Antibody Fv substitutions against a Desulfobulbaceae FecR domain protein

The target is a FecR protein domain-containing protein from unclassified Desulfobulbaceae, and the sequence may be just one domain of it.

Target sequence: MNKTMMILLVFFLLLPSITWSQPNHVAYLKNVTGEVTILRNNNELKARVGSQLKSSDVVKTHSNSSAGIVFIDNTRLSLGENTEITVNEYKFVPVNQEYAFSLFMKKGKALYSSGKLTKLAPEKVSFQTPRATIGVRGTKFLVQVD

Starting Fv, numbered sequentially along each chain: VH: EVQLQESGPSLVKPSQTLSLTCSVTGDSITSGEWSWIRKFPGNKLEYMGYILPNGVTVYHPSLKSRISITRDTSKNQYYLQLNSVTTEDTATYYCASGTGGVWGAGTTVTVSS VL: DIVLTQSPATLSVTPGDSVSLSCRASQSDIKYLHWYQQKSHESPRLLIKYVSTLESGIPSRFSGSGSGTDFTLSINSVETEDFGMYFCQQDLYLPSTFGGGTKLEIK

Folding the sequences together gives this model.
């Protein structure tokens, strides 16, 4: 091995260690108005600006309340009052072409704004309601469930 | 500089309503979250509840049936009402910013006949 | 409700000692964990927020650390003005809760 190969090998070993620290959250709350809570593992958490979301979390907005969610891929959800939405599954690992985005909205009102995941793999996006599953294409759409 | 000051009675009879005022200076009560916290004899602290910028209130579950937090934005004041008090409500009552960065001086309330 | 267990209940030290105060939570990974000091006849004072962030105006001899269920307030070289009560608070799980306190007293 020449000196250039040894330097490249040492630098390569350092790079995997840096990339190993990927975040374990899938989204965060950008906006919070009123009472917003997160249900995680049967525990109720106070939601606030900067609160991190994980797969399987339920976000609930109460009366006179709203929230803005930003996912890792820059997909955005704007939640109106009395909304309950579950992040069933989220995976955004472009280097491995691993995509999944499954949402369930039990009730309320949400504005979906497409991010990189929807553009790269629209067929991997599922927005479910009690009445229908919505396959996502395009930049922005409103979902309402009473 | 944000400052908070509690005012109200120091003695309340059992079964009556405890009413306290928090006067806020140096910030608008509609731009932040504002709390009531009490400290019992024996140094036990309890987070009673808070009022949000849009006026929505959140209460400790054990107090939910008897507590009310309100505000008057024109006076820059917010209020605690605690109904049907008992001697177990004897405590020092604090108002505080939602971040916990600013506290009032506290007011000691004794519930006794 | 989330229980915060503070230990020891009382810690007797001489000025100049370095000390650690423990707060153990009944739930893991509480990022909204805060530390307060309360001296006799004063209101609580926020020292550390979010586990390890020093509040503005607090001396750098105070520091916070922790992960999982175990959290620590450290005071490097205790000064005479540091004696009093110390409380931890969690503000993630509803309702927000406080620990029972540790009294730091002169030996």
């Amino acid at each position: 091995m020449n000196k250039t190969m040894m330097i490249l090998l040492v630098f390569f070993l350092l790079l995997p260690s840096i990339t190993w620290s990927q975040p374990n959250h899938v989204a965060y709350l950008k906006n919070v108005t009123g009472e917003v809570t997160i249900l995680r593992n049967n525990n109720e958490l106070k939601a606030r600006v900067g609160s991190q979301l994980k797969s399987s979390d339920v976000v609930k907005t109460h009366s006179n309340s709203s929230a803005g969610i930003v996912f890792i891929d820059n997909t955005r959800l704007s939640l109106g009052e009395n909304t309950e939405i579950t992040v069933n599954e989220y995976k955004f690992v472009p280097v491995n072409q691993e995509y999944a985005f499954s949402l369930f909205m039990k009730k309320g009102k949400a504005l979906y704004s497409s991010g990189k995941l929807t553009k790269l793999a629209p067929e991997k996006v599922s927005f479910q309601t009690p009445r229908a599953t919505i396959g996502v294409r395009g930049t922005k759409f409103l979902v309402q469930v009473d | 500089e944000v400052q908070l000051q509690e005012s109200g009675p120091s003695l309340v009879k059992p079964s009556q309503t405890l009413s306290l005022t928090c006067s806020v200076t140096g910030d608008s009560i509609t731009s932040g979250e504002w709390s009531w916290i009490r400290k019992f004899p024996g140094n036990k602290l309890e987070y009673m509840g808070y009022i949000l910028p849009n006026g929505v209130t959140v209460y400790h579950p054990s107090l939910k049936s008897r507590i009310s937090i309100t505000r008057d934005t024109s006076k820059n004041q917010y209020y605690l009402q605690l109904n049907s008090v008992t001697t177990e409500d004897t405590a020092t009552y604090y108002c505080a910013s939602g971040t916990g960065g600013v506290w009032g001086a506290g007011t000691t309330v004794t519930v006794s006949s | 409700d989330i229980v915060l267990t503070q230990s020891p209940a009382t810690l007797s030290v001489t000025p100049g000692d370095s000390v650690s105060l423990s707060c153990r939570a009944s739930q893991s990974d509480i990022k909204y964990l805060h530390w307060y000091q309360q001296k006799s006849h004063e209101s609580p004072r926020l020292l550390i927020k979010y586990v390890s962030t020093l509040e503005s105006g607090i001396p750098s001899r105070f520091s916070g650390s922790g992960s999982g269920t175990d959290f620590t307030l450290s005071i490097n070289s205790v000064e005479t003005e540091d004696f009093g009560m110390y409380f931890c608070q969690q503000d993630l799980y509803l309702p927000s809760t406080f620990g029972g306190g540790t009294k730091l007293e002169i030996k």

All structures and binding outcomes here are computed predictions, not experimental measurements.

Trial 1 puts heavy-chain E33D+N54D and light-chain K31D+L94E into the starting design, our initial reference. Predicted binding is much weaker. In the reference, heavy-chain E33 forms a salt bridge with target K46, and heavy-chain N54 hydrogen bonds to the target N64 backbone. Light-chain K31 has no stable contact, while L94 lies against target E44, L45 and K46 and shares a backbone hydrogen bond with E44. The variant cannot be placed reliably, so explanations are inferences: the shorter aspartate may not reach K46, and a glutamate beside target E44 may be repelled.

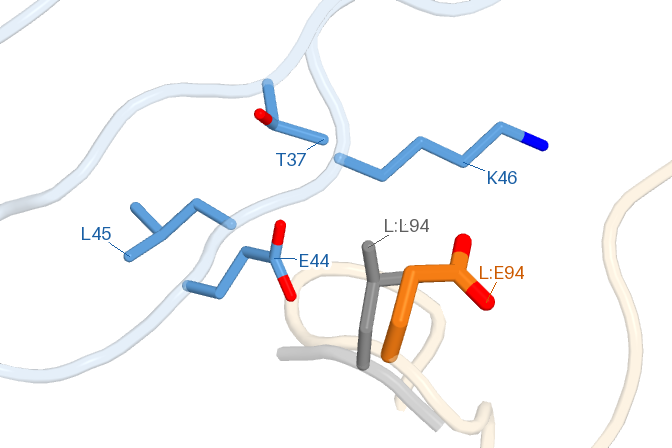
Light-chain L94E overlaid on the reference pose near target E44, L45 and K46, with the old side chain gray, the new one orange and target residues blue. Each close-up shows one of several predicted models, with close polar atoms joined by dashes; some don't hold up in repeat predictions, and the text doesn't count them.

Trial 2 combines heavy-chain N54D with light-chain K31I+Y32K, and the modelled interface deteriorates sharply. No dependable pose emerges. Light-chain Y32 normally rests against target R48, so lysine would bring two positive charges together. Heavy-chain N54D also gives up the amide that can donate a hydrogen bond to the target backbone. Either could contribute.

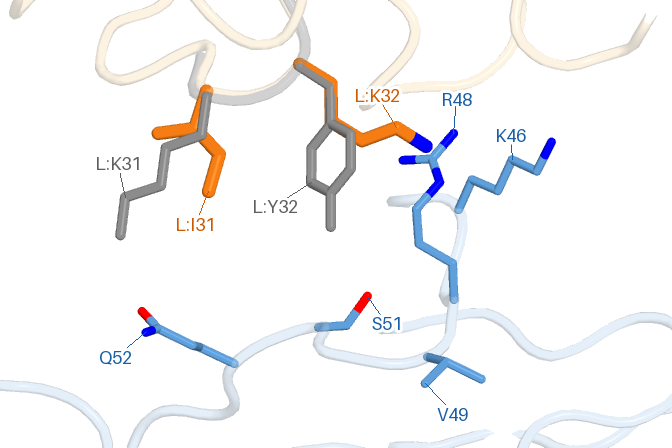
Light-chain Y32K+K31I overlaid on the reference pose near target K46, R48 and Q52.

Trial 3, heavy-chain E33Q+N54K with light-chain Y32D+L94E, is expected to reduce affinity greatly. Its binding mode is uncertain. Aspartate looks like a reasonable partner for target R48, but it arrives alongside the loss of the charge that pairs with target K46 and another acid next to target E44. Any benefit could easily be masked.

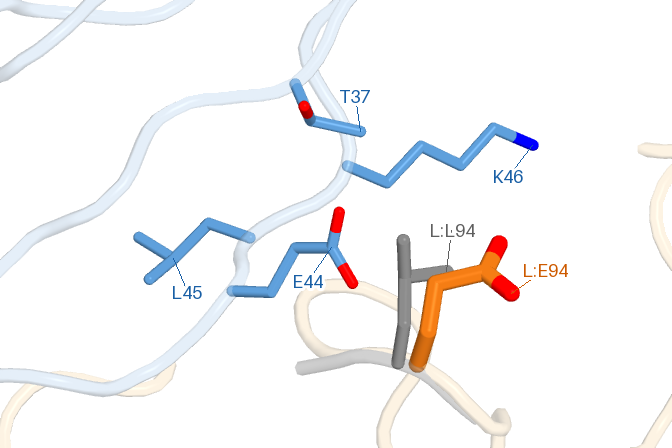
Light-chain L94E superimposed on the reference pose beside target T37, E44, L45 and K46.

In trial 4, heavy-chain E33Q+N54A+V56Y with light-chain Y32F is computed to be highly unfavorable. The model again settles on no clear complex. The light-chain change removes only a hydroxyl, so the heavy-chain changes are the likelier suspects. They take away the salt bridge to target K46 and the amide facing N64, and put a large ring where valine touches G34.

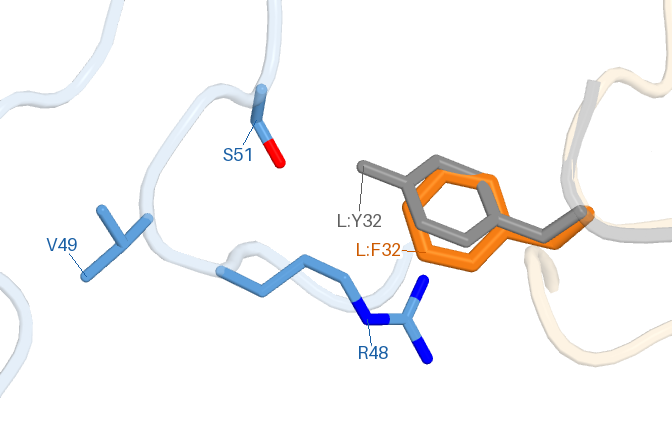
Light-chain Y32F laid over the reference pose near target R48, V49 and S51.

Trial 5 makes heavy-chain Y50V+L52F and light-chain Y32L+L92I, and predicted binding falls steeply. In the reference these residues lie against target K46, G34, R48 and L45, respectively. The new contacts cannot be read with confidence. Tyrosine rings offer broad surfaces to long lysine and arginine side chains, and smaller aliphatic groups may cover them poorly.

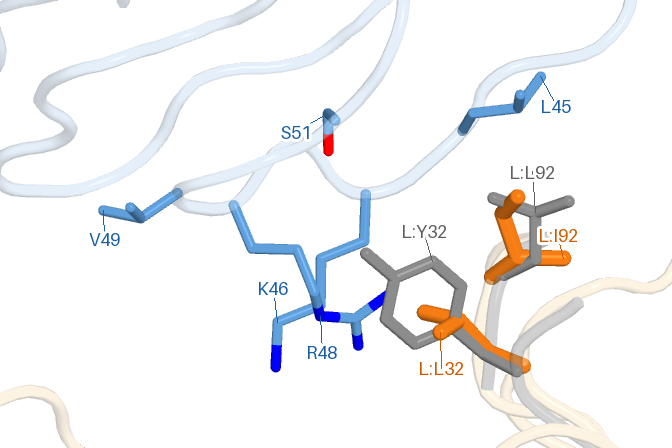
Light-chain L92I+Y32L overlaid on the reference pose near target L45, K46 and R48.

With heavy-chain N54S+V56A and light-chain Y32G in trial 6, the modelled interface is far poorer. All three side chains shrink, which presumably costs contact with target N64, G34 and R48, though there is no trustworthy pose to confirm it.

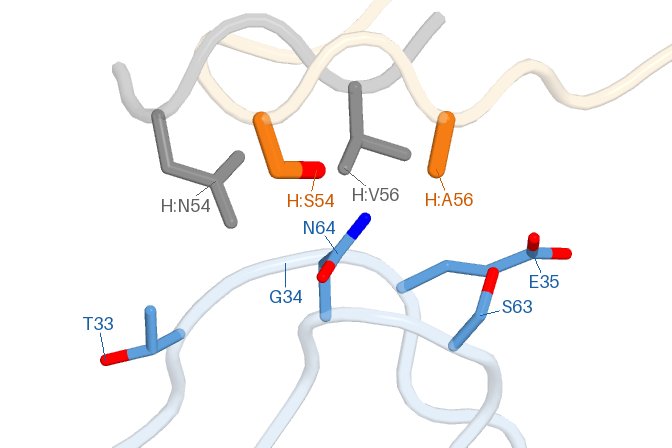
Heavy-chain N54S+V56A near target G34, E35, S63 and N64.

Trial 7 brings heavy-chain N54D+G100R and light-chain Y32H+V51T, which together are expected to reduce affinity substantially. This variant also lacks a credible placement. Heavy-chain G100 and light-chain V51 have no persistent target contact in the reference, so suspicion falls on the changes facing target N64 and R48. Nothing is carried forward, and the starting design remains the reference.

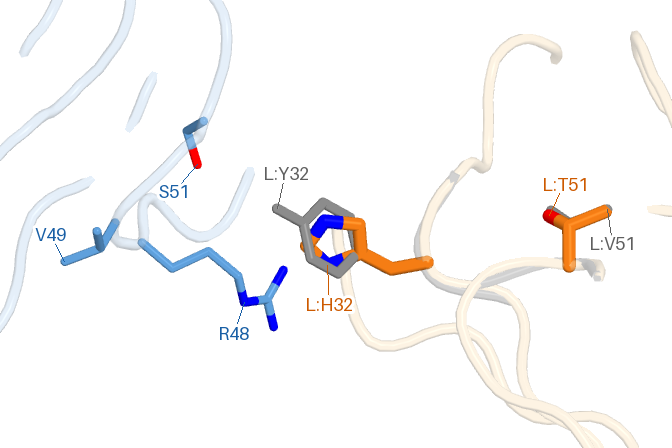
Light-chain Y32H+V51T superimposed on the reference pose near target R48, V49 and S51.

Trial 8 makes heavy-chain L52R+V58R and light-chain L94I. Predicted binding is stronger. Heavy-chain V58 only touched target E35, whereas R58 keeps that contact and forms salt bridges with both E35 and E44. Heavy-chain R52 stays against target G34, as leucine did, and adds a hydrogen bond to its backbone, although it comes close to the like charge of K46. Nearby, heavy-chain Y50 now hydrogen bonds to target E35, and both it and V56 lean against that residue. Light-chain I94 keeps leucine's contacts.

A long, positive side chain serving two target glutamates is a plausible source of the gain, but no substitution is tested alone. All three go into the new reference.

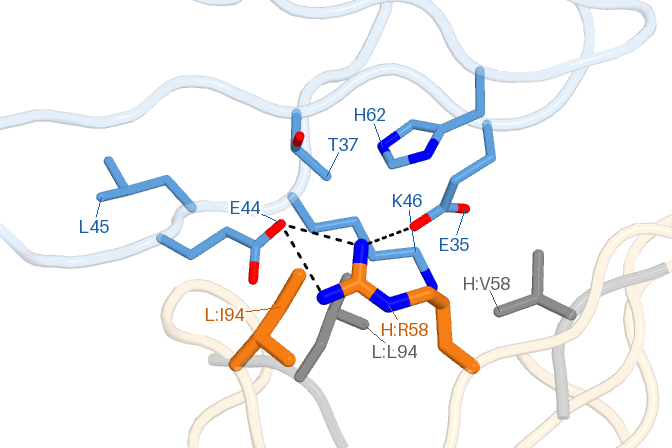
Light-chain L94I and heavy-chain V58R with target E35, E44, L45 and K46.

Trial 9, heavy-chain Y50F with light-chain Y32N+D91N+L92T, is computed to be strongly unfavorable. Heavy-chain F50 still touches target E35 and K46 but has no hydroxyl for the hydrogen bond to E35. Light-chain N32 loses contact with target R48, and N91 trades the aspartate's salt bridge and backbone hydrogen bond with R48 for a hydrogen bond to K46. Light-chain T92 keeps its backbone bond to target K46, but neither it nor I94 now lies against L45. Heavy-chain R58 picks up target H62, apparently little compensation for releasing R48 and loosening the hold on E35 and L45.

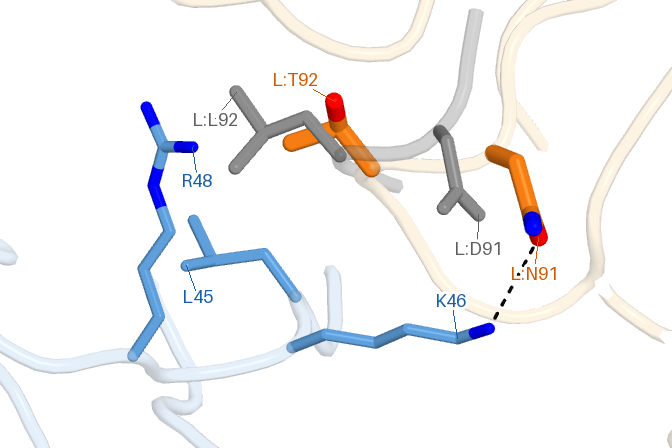
Light-chain L92T+D91N near target L45, K46 and R48.

Trial 10 introduces heavy-chain N54W and light-chain Y93F+I94F, and the modelled interface deteriorates. Heavy-chain W54 loses the bond to the target N64 backbone and finds no steady replacement. Light-chain F93 touches target N43 and L45 just as tyrosine did. Light-chain F94 retains the backbone bond to target E44 but loses the packing against E44, L45 and K46, suggesting that a ring fits there less well than a branched aliphatic group.

Elsewhere, heavy-chain Y50 lets go of target E35, and heavy-chain R52 shifts its hydrogen bond from the G34 backbone to that of A47. New contacts, heavy-chain V56 with target G34 and a salt bridge from light-chain D29 to target K54, seem not to offset the losses.

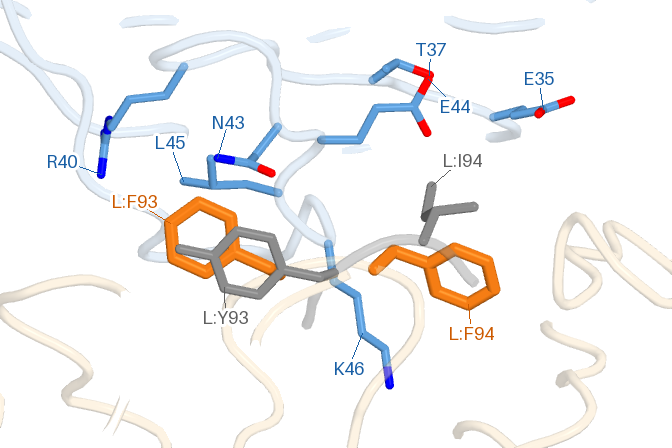
Light-chain I94F+Y93F near target N43, E44, L45 and K46.

For trial 11, heavy-chain Y50Q+R52W+R58K with light-chain Y93N, predicted binding is far weaker. The complex is too uncertain to read. The heavy-chain substitutions replace the residues that hydrogen bond or pair with target G34, E35 and E44, while the light chain loses the ring against N43 and L45. Lysine preserves the charge at heavy-chain 58, but with so much else changed we cannot tell whether it could stand in for arginine.

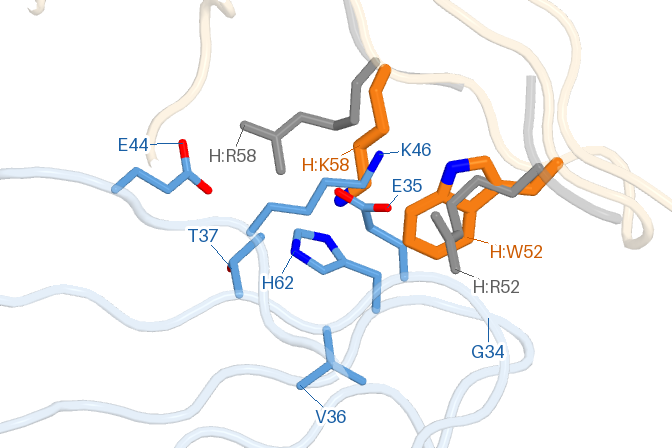
Heavy-chain R52W+R58K overlaid on the reference pose near target G34, E35, E44 and K46.

Trial 12, light-chain D29T+Y32K+L92P, is expected to reduce affinity. Position 29 has no stable contact before or after. In place of the tyrosine's packing, K32 puts a positive charge close to target R48, and light-chain D91 loses its backbone hydrogen bond with that arginine. Light-chain P92 preserves the backbone bond to target K46, but both it and I94 lose contact with L45. Repulsion and poorer hydrophobic packing are both reasonable explanations.

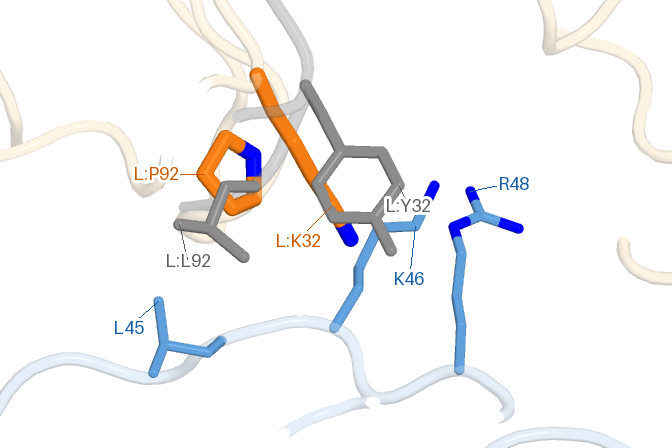
Light-chain L92P+Y32K beside target L45, K46 and R48.

In trial 13, heavy-chain R58G with light-chain Q27L+Y32W, the modelled interface deteriorates badly, leaving no reliable pose. Glycine cannot make the salt bridges to target E35 and E44, which is the most obvious likely cost. Light-chain Q27 only grazes target N43 in the reference, and whether tryptophan suits R48 remains unresolved. The trial 8 design is still the reference.

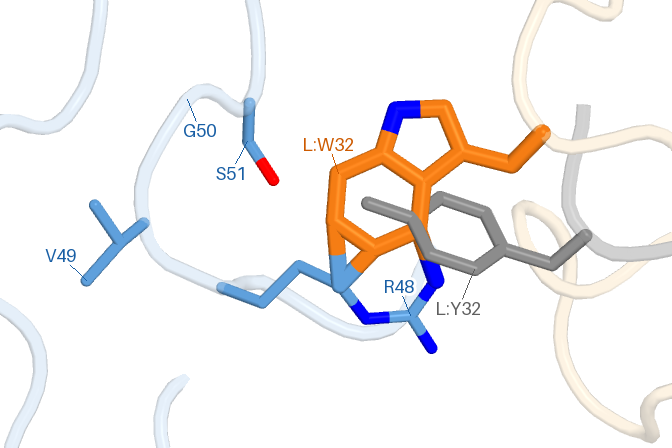
Light-chain Y32W near target R48, V49, G50 and S51.

Trial 14 combines heavy-chain G100R with light-chain Y32E+D91N+Y93V and is computed to be favorable. Light-chain E32 lies against target R48, as tyrosine did, and adds a salt bridge. Light-chain N91 again gives up R48 and hydrogen bonds to K46. The comparison with trial 9 is useful: there D91N leaves R48 without its light-chain partners, whereas here position 32 supplies the negative charge. That may be why the same substitution is accommodated.

Light-chain V93 keeps target N43, but it and I94 no longer touch L45. Light-chain Q27 gains a hydrogen bond to target N43, and heavy-chain N54 gains one to the S63 backbone. Heavy-chain R52 loses its bond to target G34 and sits near the like charge of R48. Heavy-chain R100 makes no lasting contact, so the contacts suggest no role for it. All four substitutions are kept.

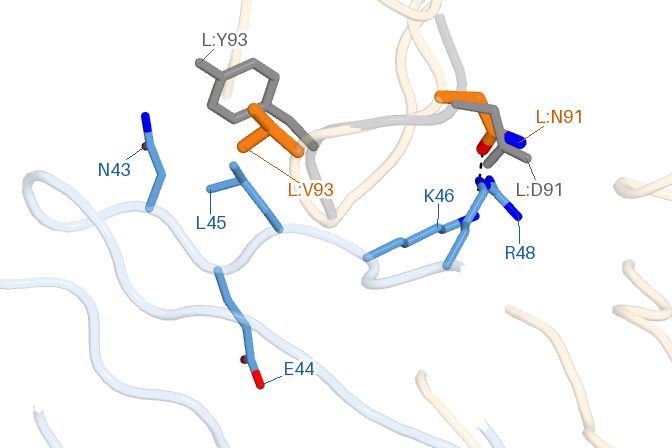
Light-chain Y93V+D91N near target N43, L45, K46 and R48.

The trial 14 design is the best overall, with a confidently modelled interface and much stronger predicted binding than the start. It carries heavy-chain L52R+V58R+G100R and light-chain Y32E+D91N+Y93V+L94I.

Final Fv: VH: EVQLQESGPSLVKPSQTLSLTCSVTGDSITSGEWSWIRKFPGNKLEYMGYIRPNGVTRYHPSLKSRISITRDTSKNQYYLQLNSVTTEDTATYYCASGTRGVWGAGTTVTVSS VL: DIVLTQSPATLSVTPGDSVSLSCRASQSDIKELHWYQQKSHESPRLLIKYVSTLESGIPSRFSGSGSGTDFTLSINSVETEDFGMYFCQQNLVIPSTFGGGTKLEIK

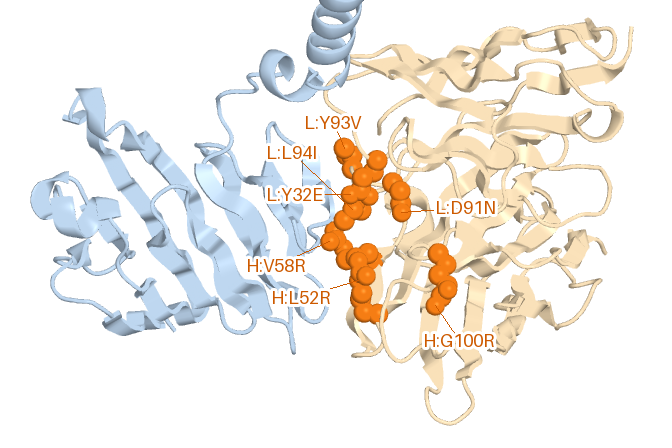
The whole final complex, with the target pale blue, the binder pale orange and side chains that differ from the start as orange spheres.

For this target, the predictions favor matching charges site by site. Target E35 and E44 suit heavy-chain arginines: R58 pairs with both, and R52 pairs with E35 in the final model. The target's basic residues suit acids, with heavy-chain E33 at K46, light-chain E32 at R48 and light-chain D29 at K54. Hydrogen bonds come from the heavy-chain Y50 hydroxyl to target E35, heavy-chain N54 to the S63 and N64 backbone, light-chain N91 to K46 and light-chain Q27 to N43. Light-chain 92 and 94 bond backbone to backbone with the target's E44 to K46 strand, and the favored side chains are leucine at 92, covering L45, and leucine or isoleucine at 94.

The predictions argue against lysine at light-chain 32, an acid or a ring at light-chain 94, leaving target R48 without an acidic partner, and replacing heavy-chain E33, Y50, N54 or R58. Because every trial changes several residues at once, these preferences are inferences from combinations.